# Reshaping a nanobody against a Pseudomonas restriction endonuclease

The starting design is a 124-residue nanobody that meets its target, a Pseudomonas restriction endonuclease or one domain of it, mainly through its CDR2 and CDR3 loops. All structures and binding effects here are computed, not measured.

Target: MPSSVARARAYAFYRQEGRCYYCDYPMYVTSPRKYAQLYGCSRQQALQMQCTAEHLVAKCEGGSNRPSNIAAACKVCNVRRHQGKVALPPQAYRELVQSKVMEGRWHPFRLAGSVVQP

Starting design: QVQLVESGGGLVQAGGSLRLSCAASRRTLSGGIVAWFRQAPGKEREFVAKISWSGGFTTYGDSVKGRFTISRDKGKNTVYLQMDSLKPEDTAVYYCAAGRFGGPAYLPESYDYWGQGTQVTVSS

The two are predicted to dock like this:
């Protein structure tokens, strides 16, 4: 059976319509190859967009594995939030990420076809 | 392909309000970003506001912050621009644009689809 964290991430992915909690880019769960084909990016770029479980309150700060504390975030956003000594609170980090996305300085690539979906 | 159709423009007195609509046709908006730009005669297109379709993240140009509000209704496949406290310098043709993720959202070249525009005239 999948872990409680994996189930919470899957539920978050569904609620978020497959979009990253922070940057709002589409993510993949299982196939970076299909992602690259759908969005017209390289396999290397697609690998950055893997859906991960994001603890809104970090486990080391007492955060739970319950669905209320788990968001779906792309690998880049999850990793970058936790690289420093202290992670920004989720809302502050969303604002930071969105300011960088607005400037085109968060992900080094653009995704084709992201406006039109089946 | 997406076709964008703006509506809601018109003549209004300074201090008044208008609500612009941008309806997508042929296909559903399901991802990416939608923005409003405006262009006054003899000027370049100016970024007004942006909303991300799924997450609803908004950003505003400095000249309109606090007066304009961008929103979307997923059920109607429509983006809105509520314009309050209008000034004569807000007079312009307003364009709706839709684009993919990536690239600076304030630049027109970041957008793949454009509407025909709707005229907003603010008289003193």
């Amino acid at each position: 059976m999948p872990s409680s964290v994996a189930r919470a991430r899957a539920y978050a992915f569904y609620r978020q319509e497959g979009r990253c909690y922070y940057c709002d880019y589409p993510m993949y769960v299982t196939s970076p190859r299909k992602y690259a084909q759908l969005y017209g990016c390289s396999r290397q770029q697609a690998l950055q967009m893997q859906c991960t479980a994001e603890h809104l309150v970090a486990k080391c700060e007492g955060g739970s594995n319950r669905p209320s504390n788990i968001a779906a975030a792309c690998k880049v956003c999850n990793v970058r939030r936790h690289q420093g000594k202290v992670a920004l609170p989720p809302q502050a980090y969303r604002e930071l990420v969105q300011s960088k996305v607005m400037e085109g300085r968060w992900h080094p690539f653009r995704l084709a076809g992201s406006v039109v979906q089946p | 392909q997406v076709q964008l159709v703006e509506s809601g423009g018109g003549l209004v007195q300074a201090g008044g309000s208008l609500r612009l609509s941008c309806a997508a046709s042929r296909r559903t908006l399901s991802g990416g970003i939608v923005a409003w730009f405006r262009q006054a005669p003899g000027k370049e297109r100016e970024f007004v506001a942006k909303i991300s379709w799924s997450g609803g993240f908004t950003t505003y140009g400095d000249s309109v912050k606090g007066r304009f509000t961008i929103s979307r209704d997923k059920g109607k496949n429509t983006v809105y621009l509520q314009m309050d406290s209008l000034k004569p310098e807000d007079t312009a043709v307003y364009y709706c644009a839709a684009g993919r993720f990536g690239g600076p959202a304030y630049l027109p070249e970041s957008y793949d689809y454009w509407g025909q525009g709707t005229q907003v005239t603010v008289s003193s």

Numbering is sequential along each chain, not by an antibody scheme. CDR2 lies against target Arg19, Asp24, Arg94 and Gln98, while CDR3 stretches from target Tyr25 to Met102 and Arg110. Each trial alters the parent, the best binder design so far.

## Trial 1: p.Ser30Tyr and p.Gly55Asn

Problem: Ser30 in CDR1 touches target Arg19 and Gln117; Gly55 in CDR2 makes a backbone hydrogen bond to target Asp24. What do tyrosine and asparagine do here?

Solution: Predicted binding is weaker, and the parent stays. No reliable placement emerges, so neither replacement can be singled out.

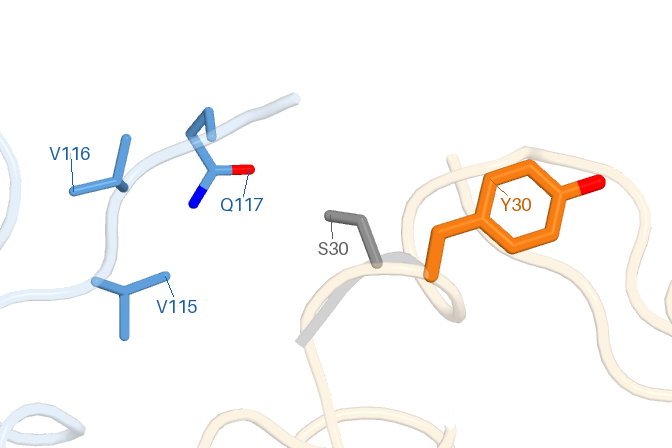
p.Ser30Tyr near target Val115, Val116 and Gln117, with the old side chain gray, the new orange and the target blue. Dashes in these pictures mark polar contacts in a single prediction; only those that persist from model to model count as bonds in the text.

## Trial 2: p.Ser54Gln and p.Gly55Gln

Problem: In CDR2, Ser54 rests against target Arg19 and Gly55 bonds to target Asp24. What if both become glutamine?

Solution: The pair is predicted to stabilize the complex and is kept. Gln54 still meets Arg19, while Gln55 hydrogen-bonds to target Asp24, Arg94 and the Cys20 backbone. Its long amide, both donor and acceptor, probably suits this polar patch, though the replacements share the credit.

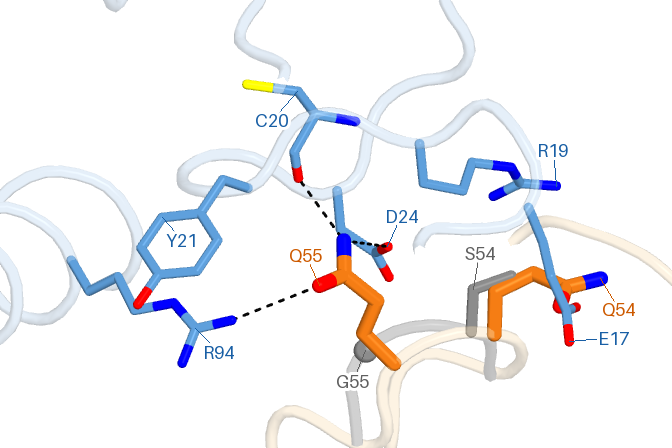
p.Ser54Gln and p.Gly55Gln with target Arg19, Cys20, Asp24 and Arg94.

## Trial 3: p.Arg100Leu

Problem: Arg100 in CDR3 contacts target Ala112 and sits near target Arg110. How does leucine compare?

Solution: It brings a predicted gain and is carried forward. Leu100 only grazes target Leu111 through Ser114, but binder Glu109 gains a backbone hydrogen bond to Arg110, and binder Asp112 a salt bridge. Relief of repulsion between positive charges is the likely cause.

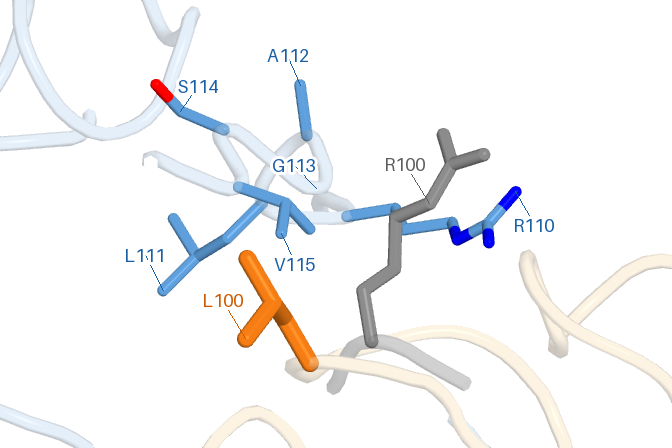
p.Arg100Leu beside target Arg110 through Val115.

## Trial 4: p.Thr28Val and p.Phe57Val

Problem: Thr28 in CDR1 brushes target Gln117; Phe57 in CDR2 lies against target Asp24, Arg94 and Gln98. Can valine serve at both?

Solution: Predicted binding is far weaker, so both are dropped. The model cannot settle on an arrangement. Losing the broad ring may matter more than changing the peripheral threonine.

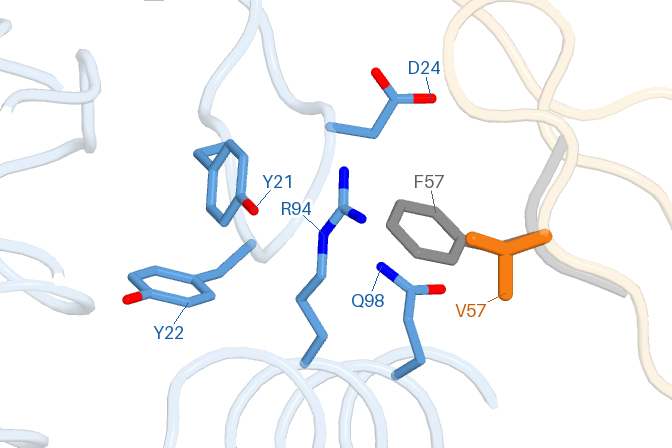
p.Phe57Val, laid onto the parent's pose, near target Asp24, Arg94 and Gln98.

## Trial 5: p.Arg26Gly

Problem: Arg26 in CDR1 makes only glancing contact with target Pro118. What follows from removing its side chain?

Solution: A predicted loss follows, and arginine stays. Gly26 has no lasting target contact. So small a difference in contacts explains little; glycine might loosen the loop.

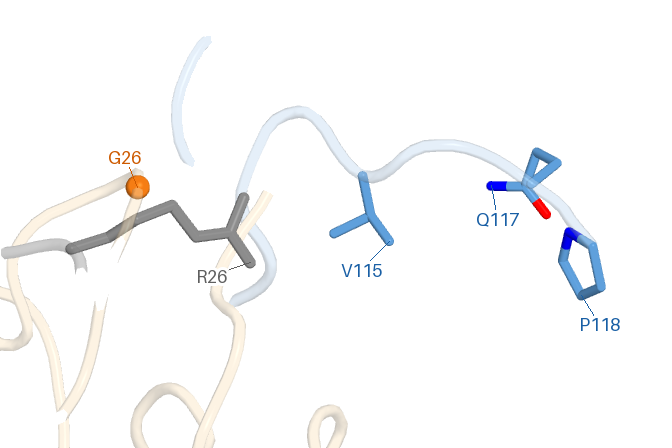
p.Arg26Gly near target Val115, Gln117 and Pro118.

## Trial 6: p.Phe101Pro and p.Ala105Pro

Problem: In CDR3, Phe101 covers target Asp24 and Tyr25 and pairs backbones with target Leu111. Ala105 pairs likewise with target Met102. How do two prolines fare?

Solution: They are predicted to destabilize the complex greatly and are discarded. No dependable pose is found. Proline lacks an amide hydrogen and restricts the backbone, which could disrupt either pairing.

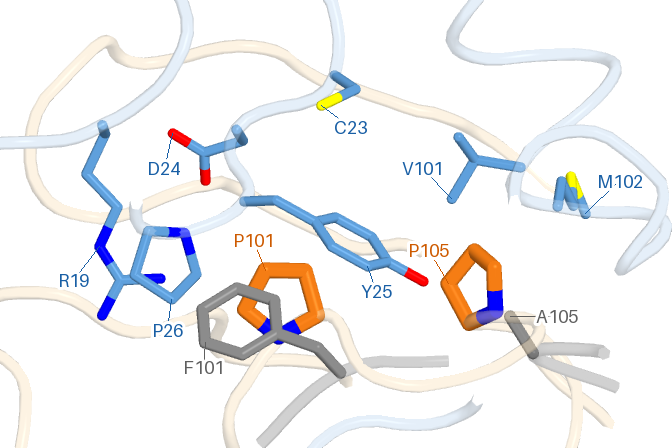
p.Phe101Pro and p.Ala105Pro with target Asp24, Tyr25 and Met102.

## Trial 7: p.Gln55Lys and p.Asp112Trp

Problem: Gln55 bonds to target Cys20, Asp24 and Arg94, and Asp112 in CDR3 forms a salt bridge with target Arg110. What happens with lysine and tryptophan?

Solution: The variant is expected to be a much weaker binder, with no trustworthy placement, and is set aside. Lysine would bring positive charge near target arginines, and tryptophan cannot form the salt bridge; either could be responsible.

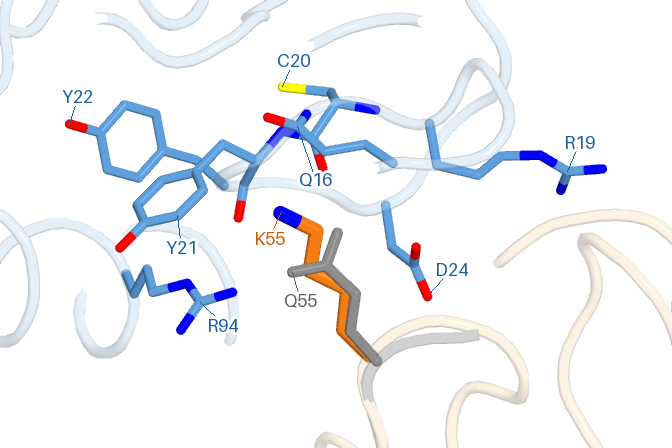
p.Gln55Lys, laid onto the parent's pose, among target Arg19, Cys20, Asp24 and Arg94.

## Trial 8: p.Phe101Glu and p.Tyr113Ile

Problem: Phe101 sits against target Asp24 and Tyr25, while Tyr113 in CDR3 skims target Val115. What do glutamate and isoleucine change?

Solution: The predicted loss is large, and the parent stands. The binder's position becomes uncertain. Trading a ring for an acid beside Asp24 is a plausible cause, though isoleucine may contribute.

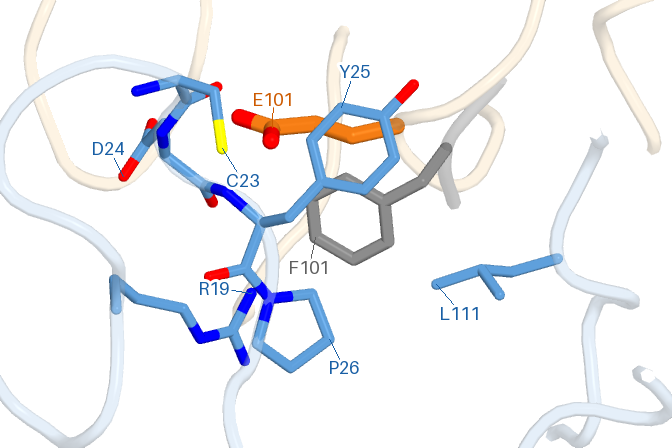
p.Phe101Glu, laid onto the parent's pose, near target Asp24, Tyr25 and Leu111.

## Trial 9: p.Phe57Leu

Problem: Phe57 spans target Asp24, Arg94 and Gln98. How does a nonaromatic hydrophobe perform alone?

Solution: Predicted binding is weaker, so phenylalanine remains. Leu57 meets Arg94 and Gln98 but loses Asp24, although binder Leu100 now reaches target Val115. The flat ring seems to fit this surface better.

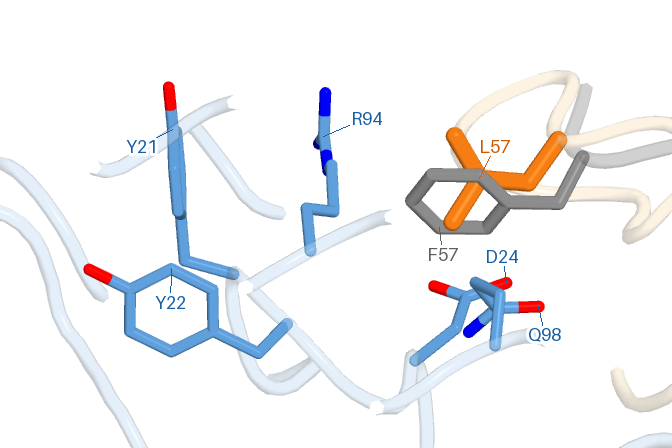
p.Phe57Leu with target Asp24, Arg94 and Gln98.

## Trial 10: p.Ala105Met

Problem: Ala105 touches target Met102 and hydrogen-bonds with it, backbone to backbone. What does methionine's extra length do?

Solution: It yields a large predicted gain and joins the parent. Met105 preserves both interactions, perhaps covering more of Met102. Elsewhere, binder Lys74 gains a salt bridge with target Glu17 and Gln55 meets target Arg19, while contacts with target Arg94, Glu103 and Arg110 thin out. These shifts do not clearly explain the gain's size.

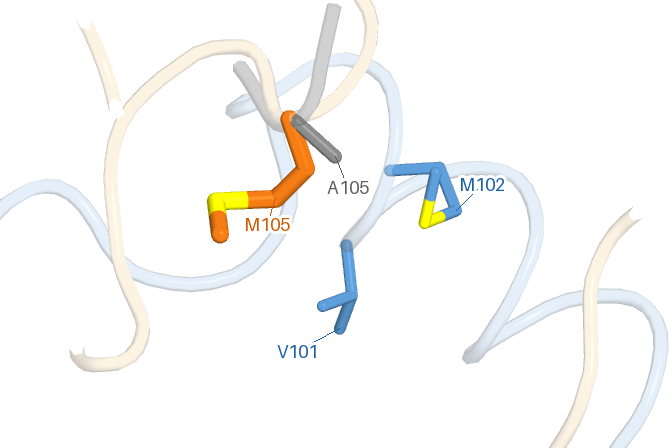
p.Ala105Met beside target Val101 and Met102.

## Trial 11: p.Phe101Gln and p.Tyr106Phe

Problem: Phe101 engages target Asp24, Tyr25 and Leu111, and Tyr106 in CDR3 leans on target Met102. What comes of glutamine and phenylalanine?

Solution: The pair is predicted to destabilize the complex and is not kept. The binder docks differently: Gln101 makes a backbone hydrogen bond to target Arg19, and Phe106 meets target Gln98, Val101 and Met102. The ring at 101 may have helped hold the earlier orientation.

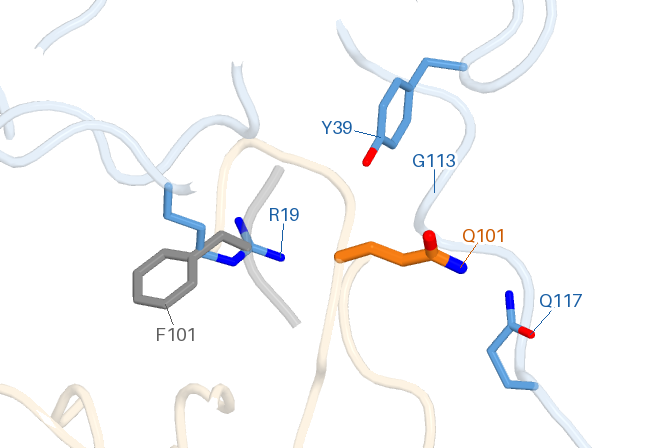
p.Phe101Gln near target Arg19, Tyr39 and Gly113, with the old binder laid onto the new pose.

## Trial 12: p.Leu29Asp and p.Tyr106Leu

Problem: Leu29 in CDR1 lightly touches target Val115 and Val116, while Tyr106 rests on target Met102. How do aspartate and leucine compare?

Solution: This design is expected to be a stronger binder and becomes the parent. Asp29 just reaches target Arg19, and Leu106 adds a backbone pairing with Met102. Contacts also appear with target Gln16, Pro26 and Arg110. The smaller leucine may let the loop settle closer, but its effect is not isolated.

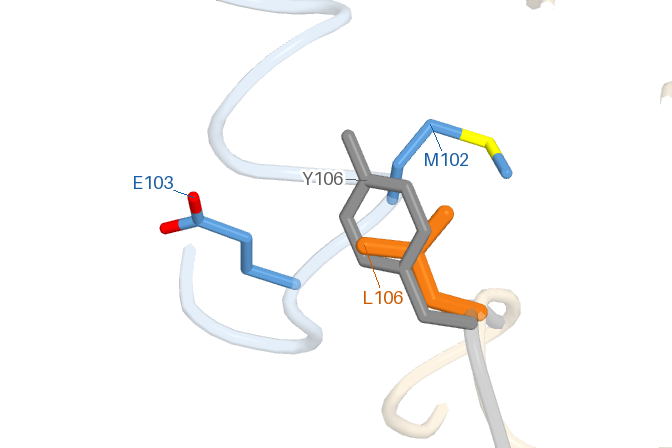
p.Tyr106Leu with target Met102 and Glu103.

## Trial 13: p.Met105Gln

Problem: Met105 lies against target Val101 and Met102, sharing a backbone bond with the latter. What does a polar residue of similar length do?

Solution: Predicted binding is about the same, and methionine stays. Gln105 retains both Met102 interactions but loses Val101, while binder Pro104 gains contact with target Glu103 and Gly104. Length may count for more here than hydrophobicity.

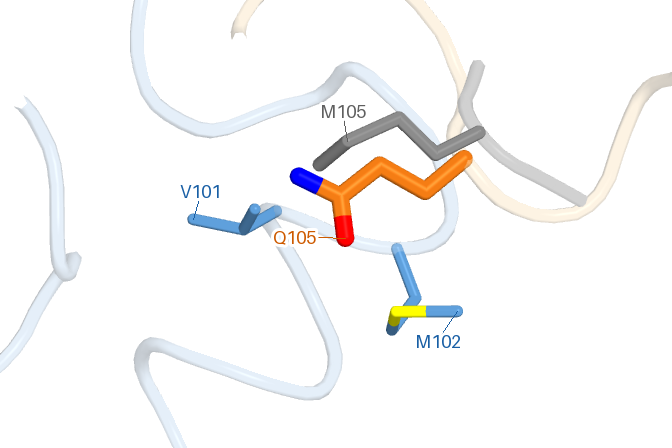
p.Met105Gln beside target Val101 and Met102.

## Trial 14: p.Phe57Trp and p.Gly102Tyr

Problem: Phe57 contacts target Asp24, Arg94 and Gln98; Gly102 in CDR3 makes a backbone hydrogen bond to target Tyr25. What does added bulk do?

Solution: Predicted binding is much weaker, and both replacements are dropped. No convincing complex forms. Either ring could crowd the interface, and tyrosine also removes glycine's backbone freedom.

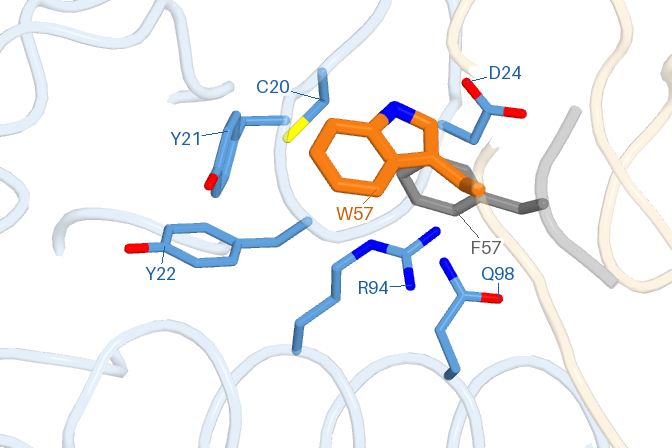
p.Phe57Trp near target Asp24, Arg94 and Gln98.

## Trial 15: p.Ser30Asp and p.Gln55Asn

Problem: Ser30 grazes target Arg19, Tyr39, Ser114 and Val115. Gln55 touches target Gln16 and Arg19 and bonds to target Cys20 and Asp24. What do aspartate and asparagine bring?

Solution: They bring a large predicted loss and no secure pose, so the parent stays. Asparagine may be too short for glutamine's bonds, but both trials containing it also alter Ser30.

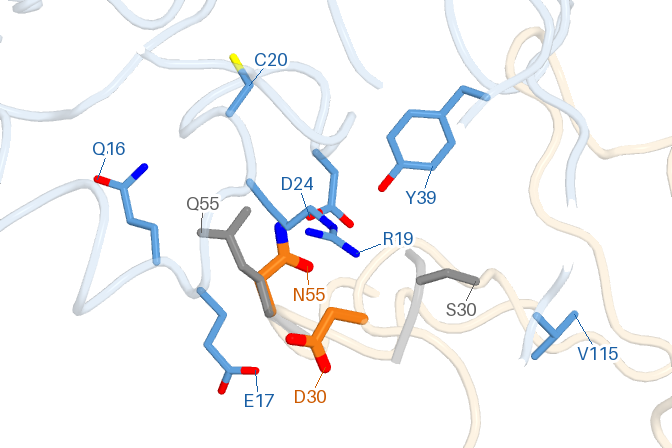
p.Ser30Asp and p.Gln55Asn, laid onto the parent's pose, near target Arg19, Cys20, Asp24 and Tyr39.

## What this target wants

The best design comes from trial 12 and carries p.Leu29Asp, p.Ser54Gln, p.Gly55Gln, p.Arg100Leu, p.Ala105Met and p.Tyr106Leu. Its interface is confidently modelled, and its predicted binding is far stronger than the start's.

Final design: QVQLVESGGGLVQAGGSLRLSCAASRRTDSGGIVAWFRQAPGKEREFVAKISWQQGFTTYGDSVKGRFTISRDKGKNTVYLQMDSLKPEDTAVYYCAAGLFGGPMLLPESYDYWGQGTQVTVSS

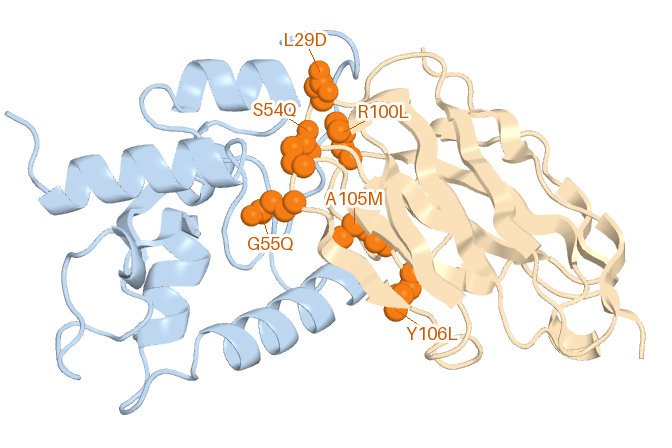
The final complex, with the target pale blue, the binder pale orange and side chains differing from the start as orange spheres.

Around target Arg19, Cys20 and Asp24, the predictions favor long, neutral amides at binder positions 54 and 55. They favor phenylalanine at 57, against target Arg94 and Gln98, and at 101, against target Tyr25, with glycine retained at 102. Target Met102 is best served by a long side chain at 105 and, less certainly, leucine at 106, both pairing with its backbone. Near target Arg110, the preference is for an uncharged residue at 100 and an acid at 112.

The predictions argue against positive charge beside target Arg110, shrinking Phe57 and stripping Arg26 to glycine. On the evidence of paired replacements only, they also discourage prolines at 101 and 105, polar residues at 101, extra bulk at 57 and 102, and asparagine or lysine at 55.